The target was an ADP ribosyltransferase domain-containing protein from an unclassified Methanimicrococcus.

Target sequence: MIDEKELVGFNALNIDNSIRKSRADRDYVVYRGVKDIDWIENPNVGGTFTEDAFGSFSLDFNRALKYSDPEKPILFQLKLRKGMNALYLDKAENEILCPRKSTYIITKIESFKIENINKRVKIYSIEKI

Starting minibinder sequence: MDLDEFFKTKEAKKYLSKFKGLTKDDLSYIIIYLAMKIIPKKEGKYETAYFDKSELEDDYKSHGMSREDLKKLAVKYFGISEEDVDLAFSD

A model of the two together, with the target as the first chain:
């Protein structure tokens, strides 16, 4: 994940411009771990939310998992379709940036009980609208 | 074993003190990922396109853990065979 404050000499307009010029070359499934979903007003299937910041997603599930709460892991799973604006950052986190002010709709909520460790991992499938 | 109960054991405390910078959260992520990678994949529940990589092995090794150290925990506490651990890191 890129911290915009660490982009010395670079600003949000330059990142916006780079994303606008970039399109997914194929369909991808990308992940984002979150600590909680309290910031989503309607966290149900059909619910929508708008992300004011750049959406930082990872192609690697294990990388995304590290941004979740290990006591109650929650991840977003985004279907990034060919032709959508997204910037692939070829860095250690295998990161994809989505445009600021993107609105997503929750299409599926899955809860996976892992009996071996008695943990439940919750995955919210989302799509950009 | 319940992951929360595992962290109450003497062996969990030994791992957290023995391996460089290994926190409870770090070890939790490693175990959760391992369990997620092999259990859902065996049951065919996940789209697997980018699920099989890449830095988990580098992650636990950066703490000085070996795959054998991980296998001991997996077998003893979590019912995950050595073969399944190897499978998780083979692709």
């Amino acid at each position: 994940m890129i911290d915009e404050k660490e982009l010395v000499g670079f600003n949000a307009l330059n990142i916006d411009n780079s994303i606008r010029k970039s399109r997914a070359d194929r369909d991808y499934v990308v992940y984002r771990g979150v600590k909680d979903i309290d910031w989503i007003e309607n966290p149900n299937v059909g619910g929508t939310f708008t992300e004011d910041a750049f959406g930082s997603f990872s192609l690697d599930f294990n990388r995304a998992l590290k941004y979740s709460d290990p006591e109650k892991p929650i991840l977003f799973q985004l279907k990034l379709r060919k032709g959508m604006n997204a910037l692939y950052l070829d860095k250690a986190e295998n990161e994809i940036l989505c445009p600021r002010k993107s609105t997503y709709i929750i299409t599926k909520i899955e809860s996976f009980k892992i009996e071996n460790i008695n943990k439940r991992v919750k995955i919210y499938s989302i799509e950009k609208i | 074993m319940d992951l929360d109960e595992f962290f109450k054991t003497k062996e969990a405390k030994k791992y957290l003190s023995k391996f460089k910078g290994l926190t409870k959260d770090d070890l939790s992520y490693i175990i959760i990922y391992l369990a997620m990678k092999i259990i859902p994949k065996k049951e065919g529940k996940y789209e697997t396109a980018y699920f099989d990589k890449s830095e988990l092995e580098d992650d636990y090794k950066s703490h000085g853990m070996s795959r054998e150290d991980l296998k001991k925990l997996a077998v003893k506490y979590f019912g995950i065979s050595e073969e399944d651990v190897d499978l998780a890191f083979s692709d």

All structures and binding effects described here were predicted by computation, and none was measured experimentally.

## Variant 1: K45R/I80F

The loop substitutions K45R/I80F gave a better predicted binder than the starting design. Binder K45 had only grazed target F112, whereas arginine lay against that ring and formed a salt bridge with target E110. Phenylalanine at position 80 turned a marginal contact with target N116 into closer packing. Either larger side chain may have helped, and the pair became the reference for subsequent comparison.

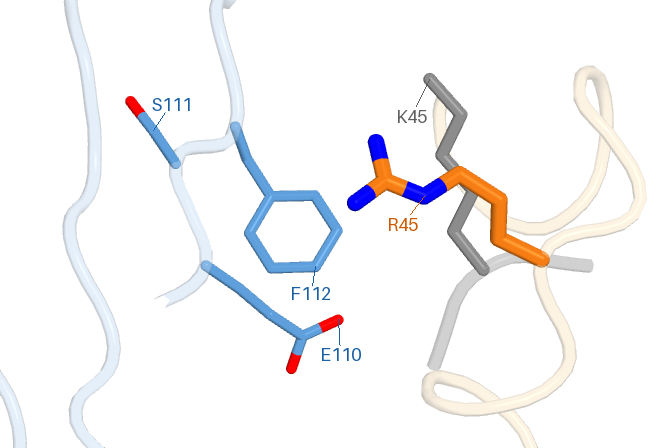
K45R beside target E110, S111 and F112, with the old side chain gray, the new one orange and target residues blue. Throughout, dashed lines are the polar contacts of just the one model drawn; some don't hold up in repeat predictions, and the text doesn't count them.

## Variant 2: E55R

E55R, in helix 4, was predicted to boost binding. The glutamate had hydrogen-bonded to the backbone of target N62 but sat near the like-charged target D60. Arginine gave up that hydrogen bond and formed a salt bridge with D60, so replacing repulsion with attraction probably explained the gain. This variant became the reference.

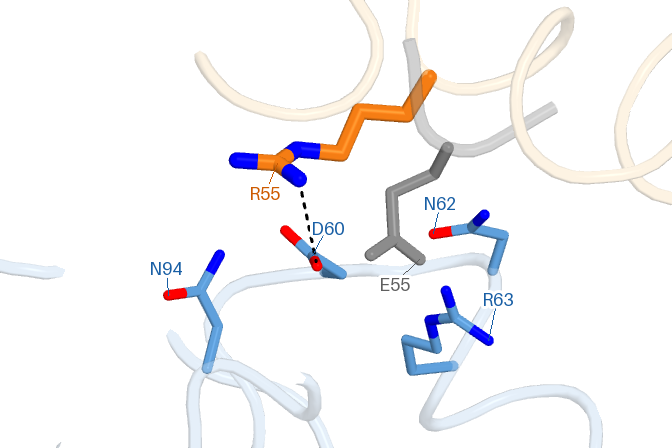
E55R with target D60, N62, R63 and N94.

## Variant 3: Y29W/R45Y

Y29W/R45Y scored far below the reference and was discarded. Binder Y29, in helix 3, had rested against target L65, K66 and P70 while hydrogen-bonding to the backbone of K66 and S68. Tryptophan touched more of the target but lost those bonds. Tyrosine at loop position 45 kept contact with target F112 but lacked the arginine's hydrogen bond to the backbone of target S111. Either loss could have contributed.

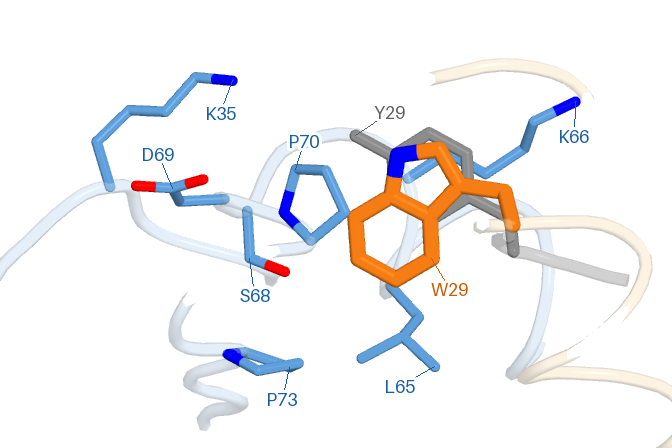
Y29W with target K35, L65, K66, S68, D69, P70 and P73.

## Variant 4: L3I/F78S

L3I/F78S was a much poorer predicted binder and was not kept. Binder L3 (helix 1) and F78 (helix 5) had both leaned on target I117, with backbone hydrogen bonds to I117 and N116, respectively. The variant could not be placed reliably on the target. Altered branching at position 3 or the missing ring at 78 may have disrupted this hydrophobic cluster.

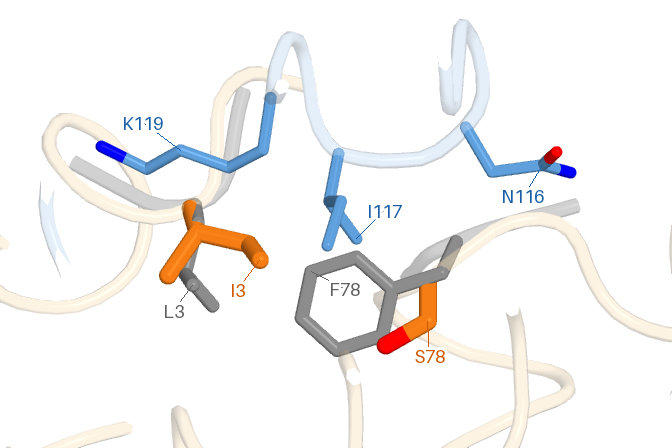
L3I/F78S laid onto the earlier design's pose, near target N116, I117 and K119.

## Variant 5: Y29W

Y29W alone was predicted to bind far more weakly, leaving the reference in place. Tryptophan again spread onto target D69 and P73 without the tyrosine's hydrogen bonds, and neighboring binder I32 lost contact with target L65 and P70. This substitution was therefore sufficient for a large decline, probably because it removed the anchoring hydroxyl and disturbed nearby packing.

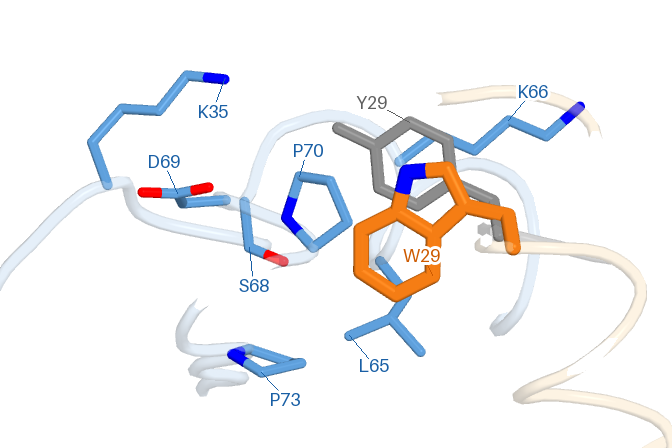
Y29W beside target L65, K66, S68 and P70, with K35, D69 and P73 also drawn.

## Variant 6: P40F/R55E

P40F/R55E scored above the reference and replaced it. In helix 3, proline had touched only target F112, whereas phenylalanine engaged both F112 and F61. The restored E55 lost the salt bridge to target D60 but regained its hydrogen bond to the backbone of target N62. Because the design differed from the lower-scoring variant 1 only by P40F, the gain over that variant belonged to the phenylalanine, plausibly through aromatic packing.

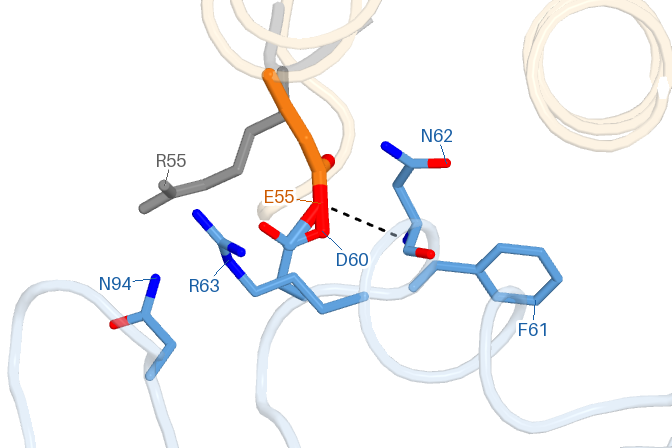
R55E with target D60, F61, N62, R63 and N94.

## Variant 7: A35G/M36L

A35G/M36L, both in helix 3, left predicted binding essentially unchanged and was not adopted. Leucine reproduced the methionine's contacts with target F61, F112, I114 and V121. Glycine nearly lost the alanine's contact with I114, but binder I39 now reached that residue and may have compensated.

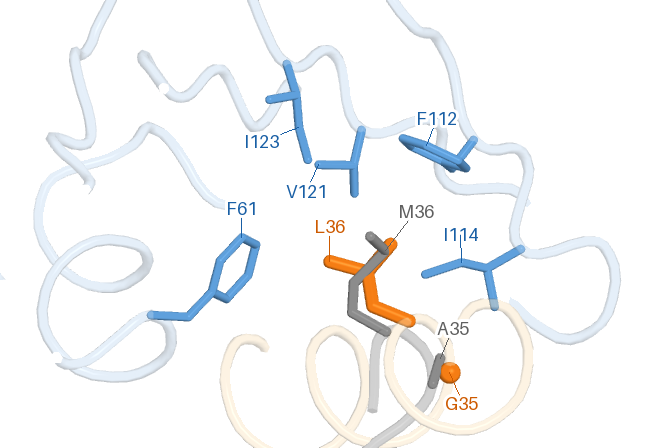
A35G/M36L with target F61, F112, I114, V121 and I123.

## Variant 8: Y29E/F40W

Y29E/F40W was predicted to diminish binding sharply and was rejected. Glutamate formed a salt bridge with target K66 but surrendered the tyrosine's backbone hydrogen bonds and its packing against L65 and P70. Tryptophan at position 40 retained target F61 and F112 and added Y31 and I123. Earlier results made the loss of Y29 the likelier cause, although F40W was not isolated.

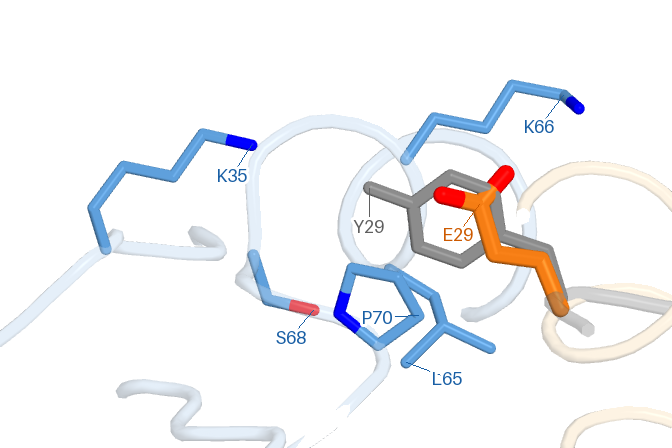
Y29E with target K35, L65, K66, S68 and P70.

## Variant 9: Y29W

In the F40-containing reference, Y29W gave a poorer predicted binder and was set aside. Tryptophan hydrogen-bonded to the backbone of target L65 instead of K66 and S68, while binder F40 lost contact with target F61. The alternative bond apparently could not replace those of tyrosine.

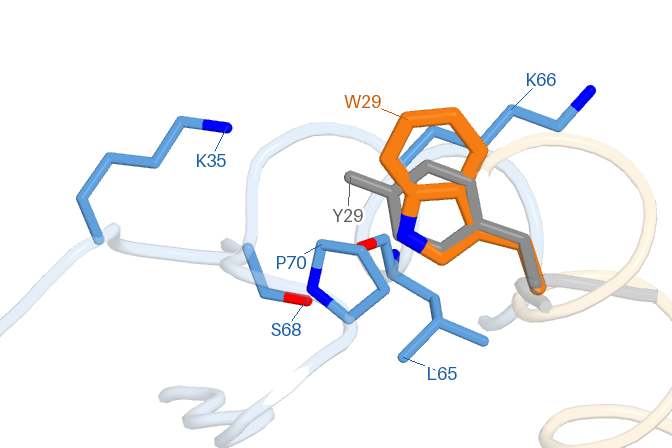
Y29W with target K35, L65, K66, S68 and P70.

## Variant 10: D4L/E47K

D4L/E47K scored below the reference and was not retained. Binder D4, in helix 1, had formed a salt bridge with target K119 while lying near target E71. Leucine merely brushed E71, and adjacent binder L3 lost its backbone hydrogen bond to target I117. At loop position 47, lysine made no persistent contact where glutamate had grazed target V29. Loosening around helix 1 was a possible cause, but the substitutions were not separated.

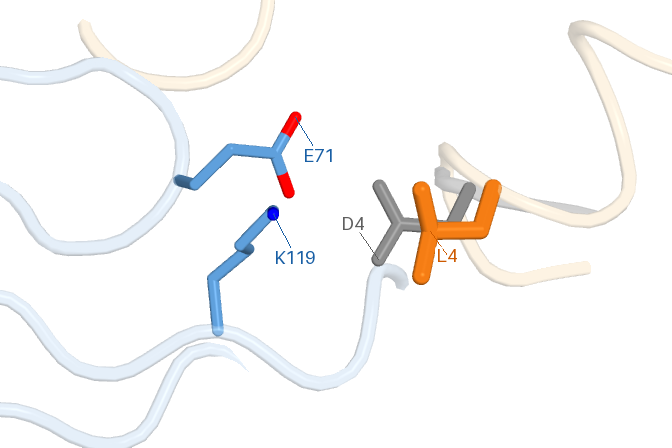
D4L with target E71 and K119.

## Variant 11: Y33F

Y33F, in helix 3, scored level with the reference, which was kept. Phenylalanine met target F61 and N62 just as tyrosine had. The hydroxyl therefore seemed dispensable here, with the ring supplying the contact.

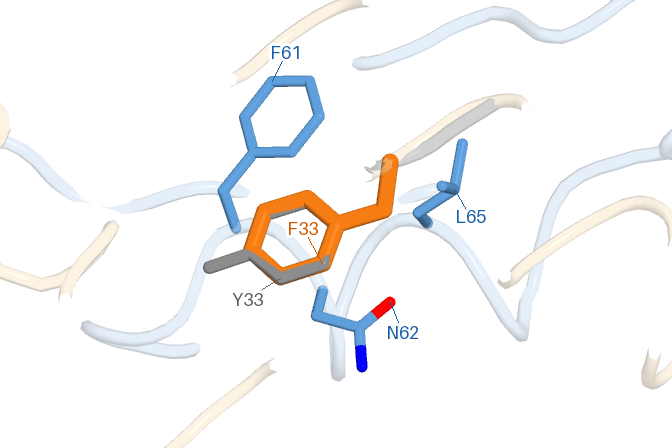
Y33F with target F61, N62 and L65.

## Variant 12: F51M

The loop substitution F51M made no appreciable difference to predicted binding and was not carried forward. Methionine preserved the contact with target F61, suggesting that a flexible hydrophobic side chain could stand in for the ring.

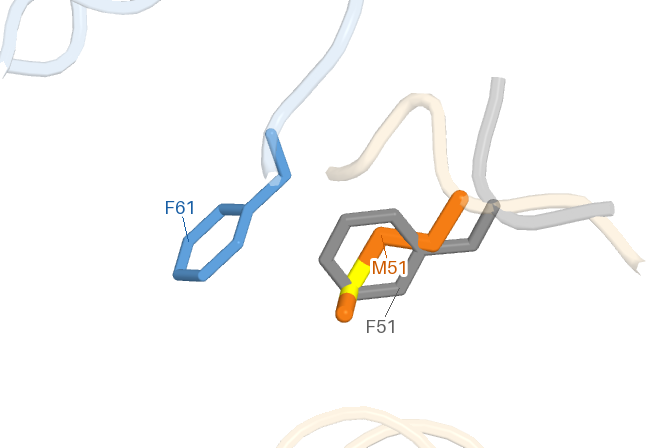
F51M beside target F61.

## Variant 13: M36L

M36L alone was predicted to bind about as tightly as the reference, which stayed in place. Leucine again occupied the patch formed by target F61, F112, I114 and V121, although binder I39 lost contact with F112. Hydrophobic bulk appeared to matter more than the exact side chain.

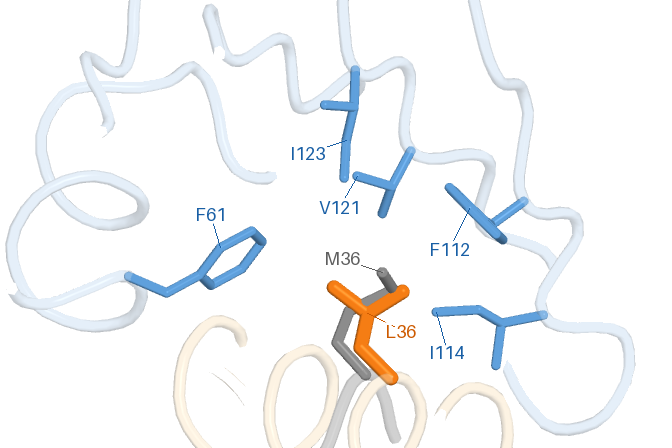
M36L with target F61, F112, I114, V121 and I123.

## Variant 14: D4Y/Y33N

D4Y/Y33N was predicted to bind much more weakly and was dropped. No dependable binding geometry emerged, so new contacts could not be assessed. The substitutions removed the charge facing target K119 and the ring resting against target F61 and N62. A small, polar asparagine would be expected to cover F61 poorly, but the bulky tyrosine at position 4 could also have been responsible.

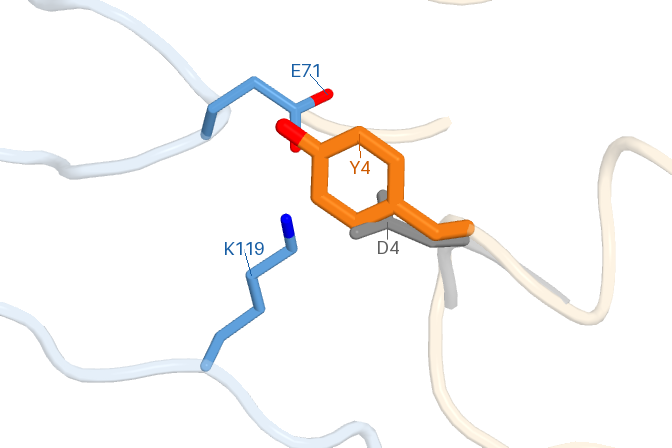
D4Y laid onto the earlier design's pose, near target E71 and K119.

## Variant 15: D4E

With D4E, predicted binding was about the same, and the reference stood. Glutamate remained near target E71 but lost the salt bridge to K119. That bridge thus seemed inessential, and its loss alone was unlikely to explain variants 10 and 14.

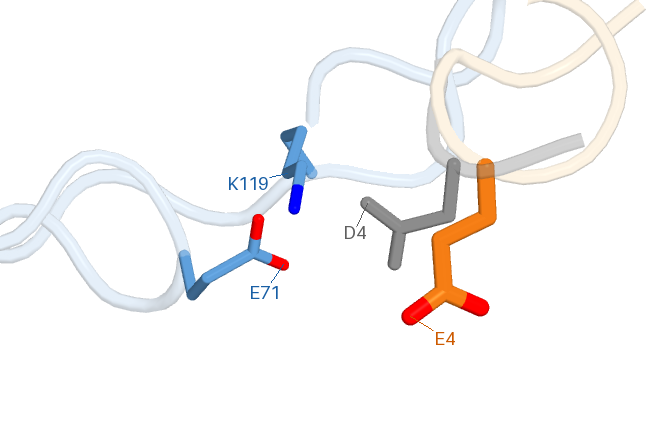
D4E with target E71 and K119.

## Variant 16: E47M

E47M scored on a par with the reference and was not taken up. Methionine settled against target F61, whereas glutamate had only skimmed target V29. The contacts did not explain why this added hydrophobic packing brought no gain.

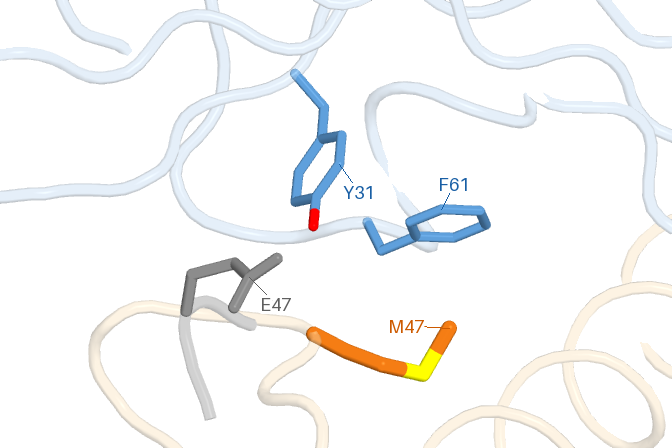
E47M near target Y31 and F61, with the old binder laid onto the new pose.

## Final design and interface preferences

The best design was variant 6, a far better predicted binder than the starting sequence, from which it differed by P40F/K45R/I80F.

Final sequence: MDLDEFFKTKEAKKYLSKFKGLTKDDLSYIIIYLAMKIIFKKEGRYETAYFDKSELEDDYKSHGMSREDLKKLAVKYFGFSEEDVDLAFSD

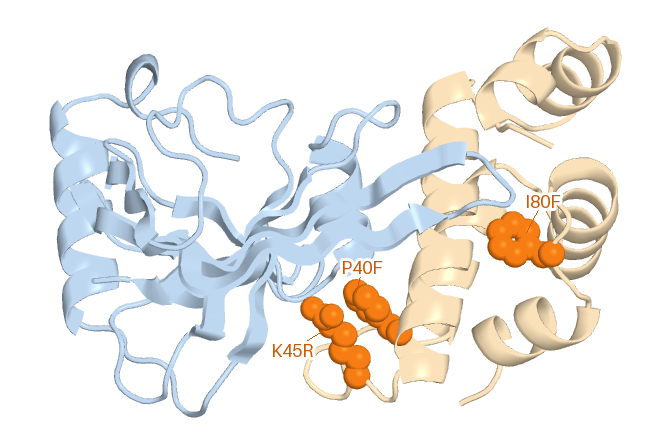
The final complex, with the target pale blue, the binder pale orange and side chains differing from the start as orange spheres.

The predictions favored hydrophobic coverage of target F61, F112, I114 and V121, with phenylalanine at binder position 40 and methionine or leucine at 36. Either tyrosine or phenylalanine served at 33, and phenylalanine or methionine at 51. Position 29 called for tyrosine, whose ring covered target L65 and P70 while it hydrogen-bonded to the backbone of K66 and S68.

Around this core, R45 near target E110 and F80 against target N116 were favored as a pair. Arginine at 55, opposite target D60, improved predicted binding but was never combined with F40. Position 4 accepted either acidic residue.

The predictions argued most clearly against replacing Y29, even with a larger ring that made broader contact. They also disfavored L3I/F78S around target I117, as well as D4L/E47K and D4Y/Y33N, although responsibility within each pair remained unresolved.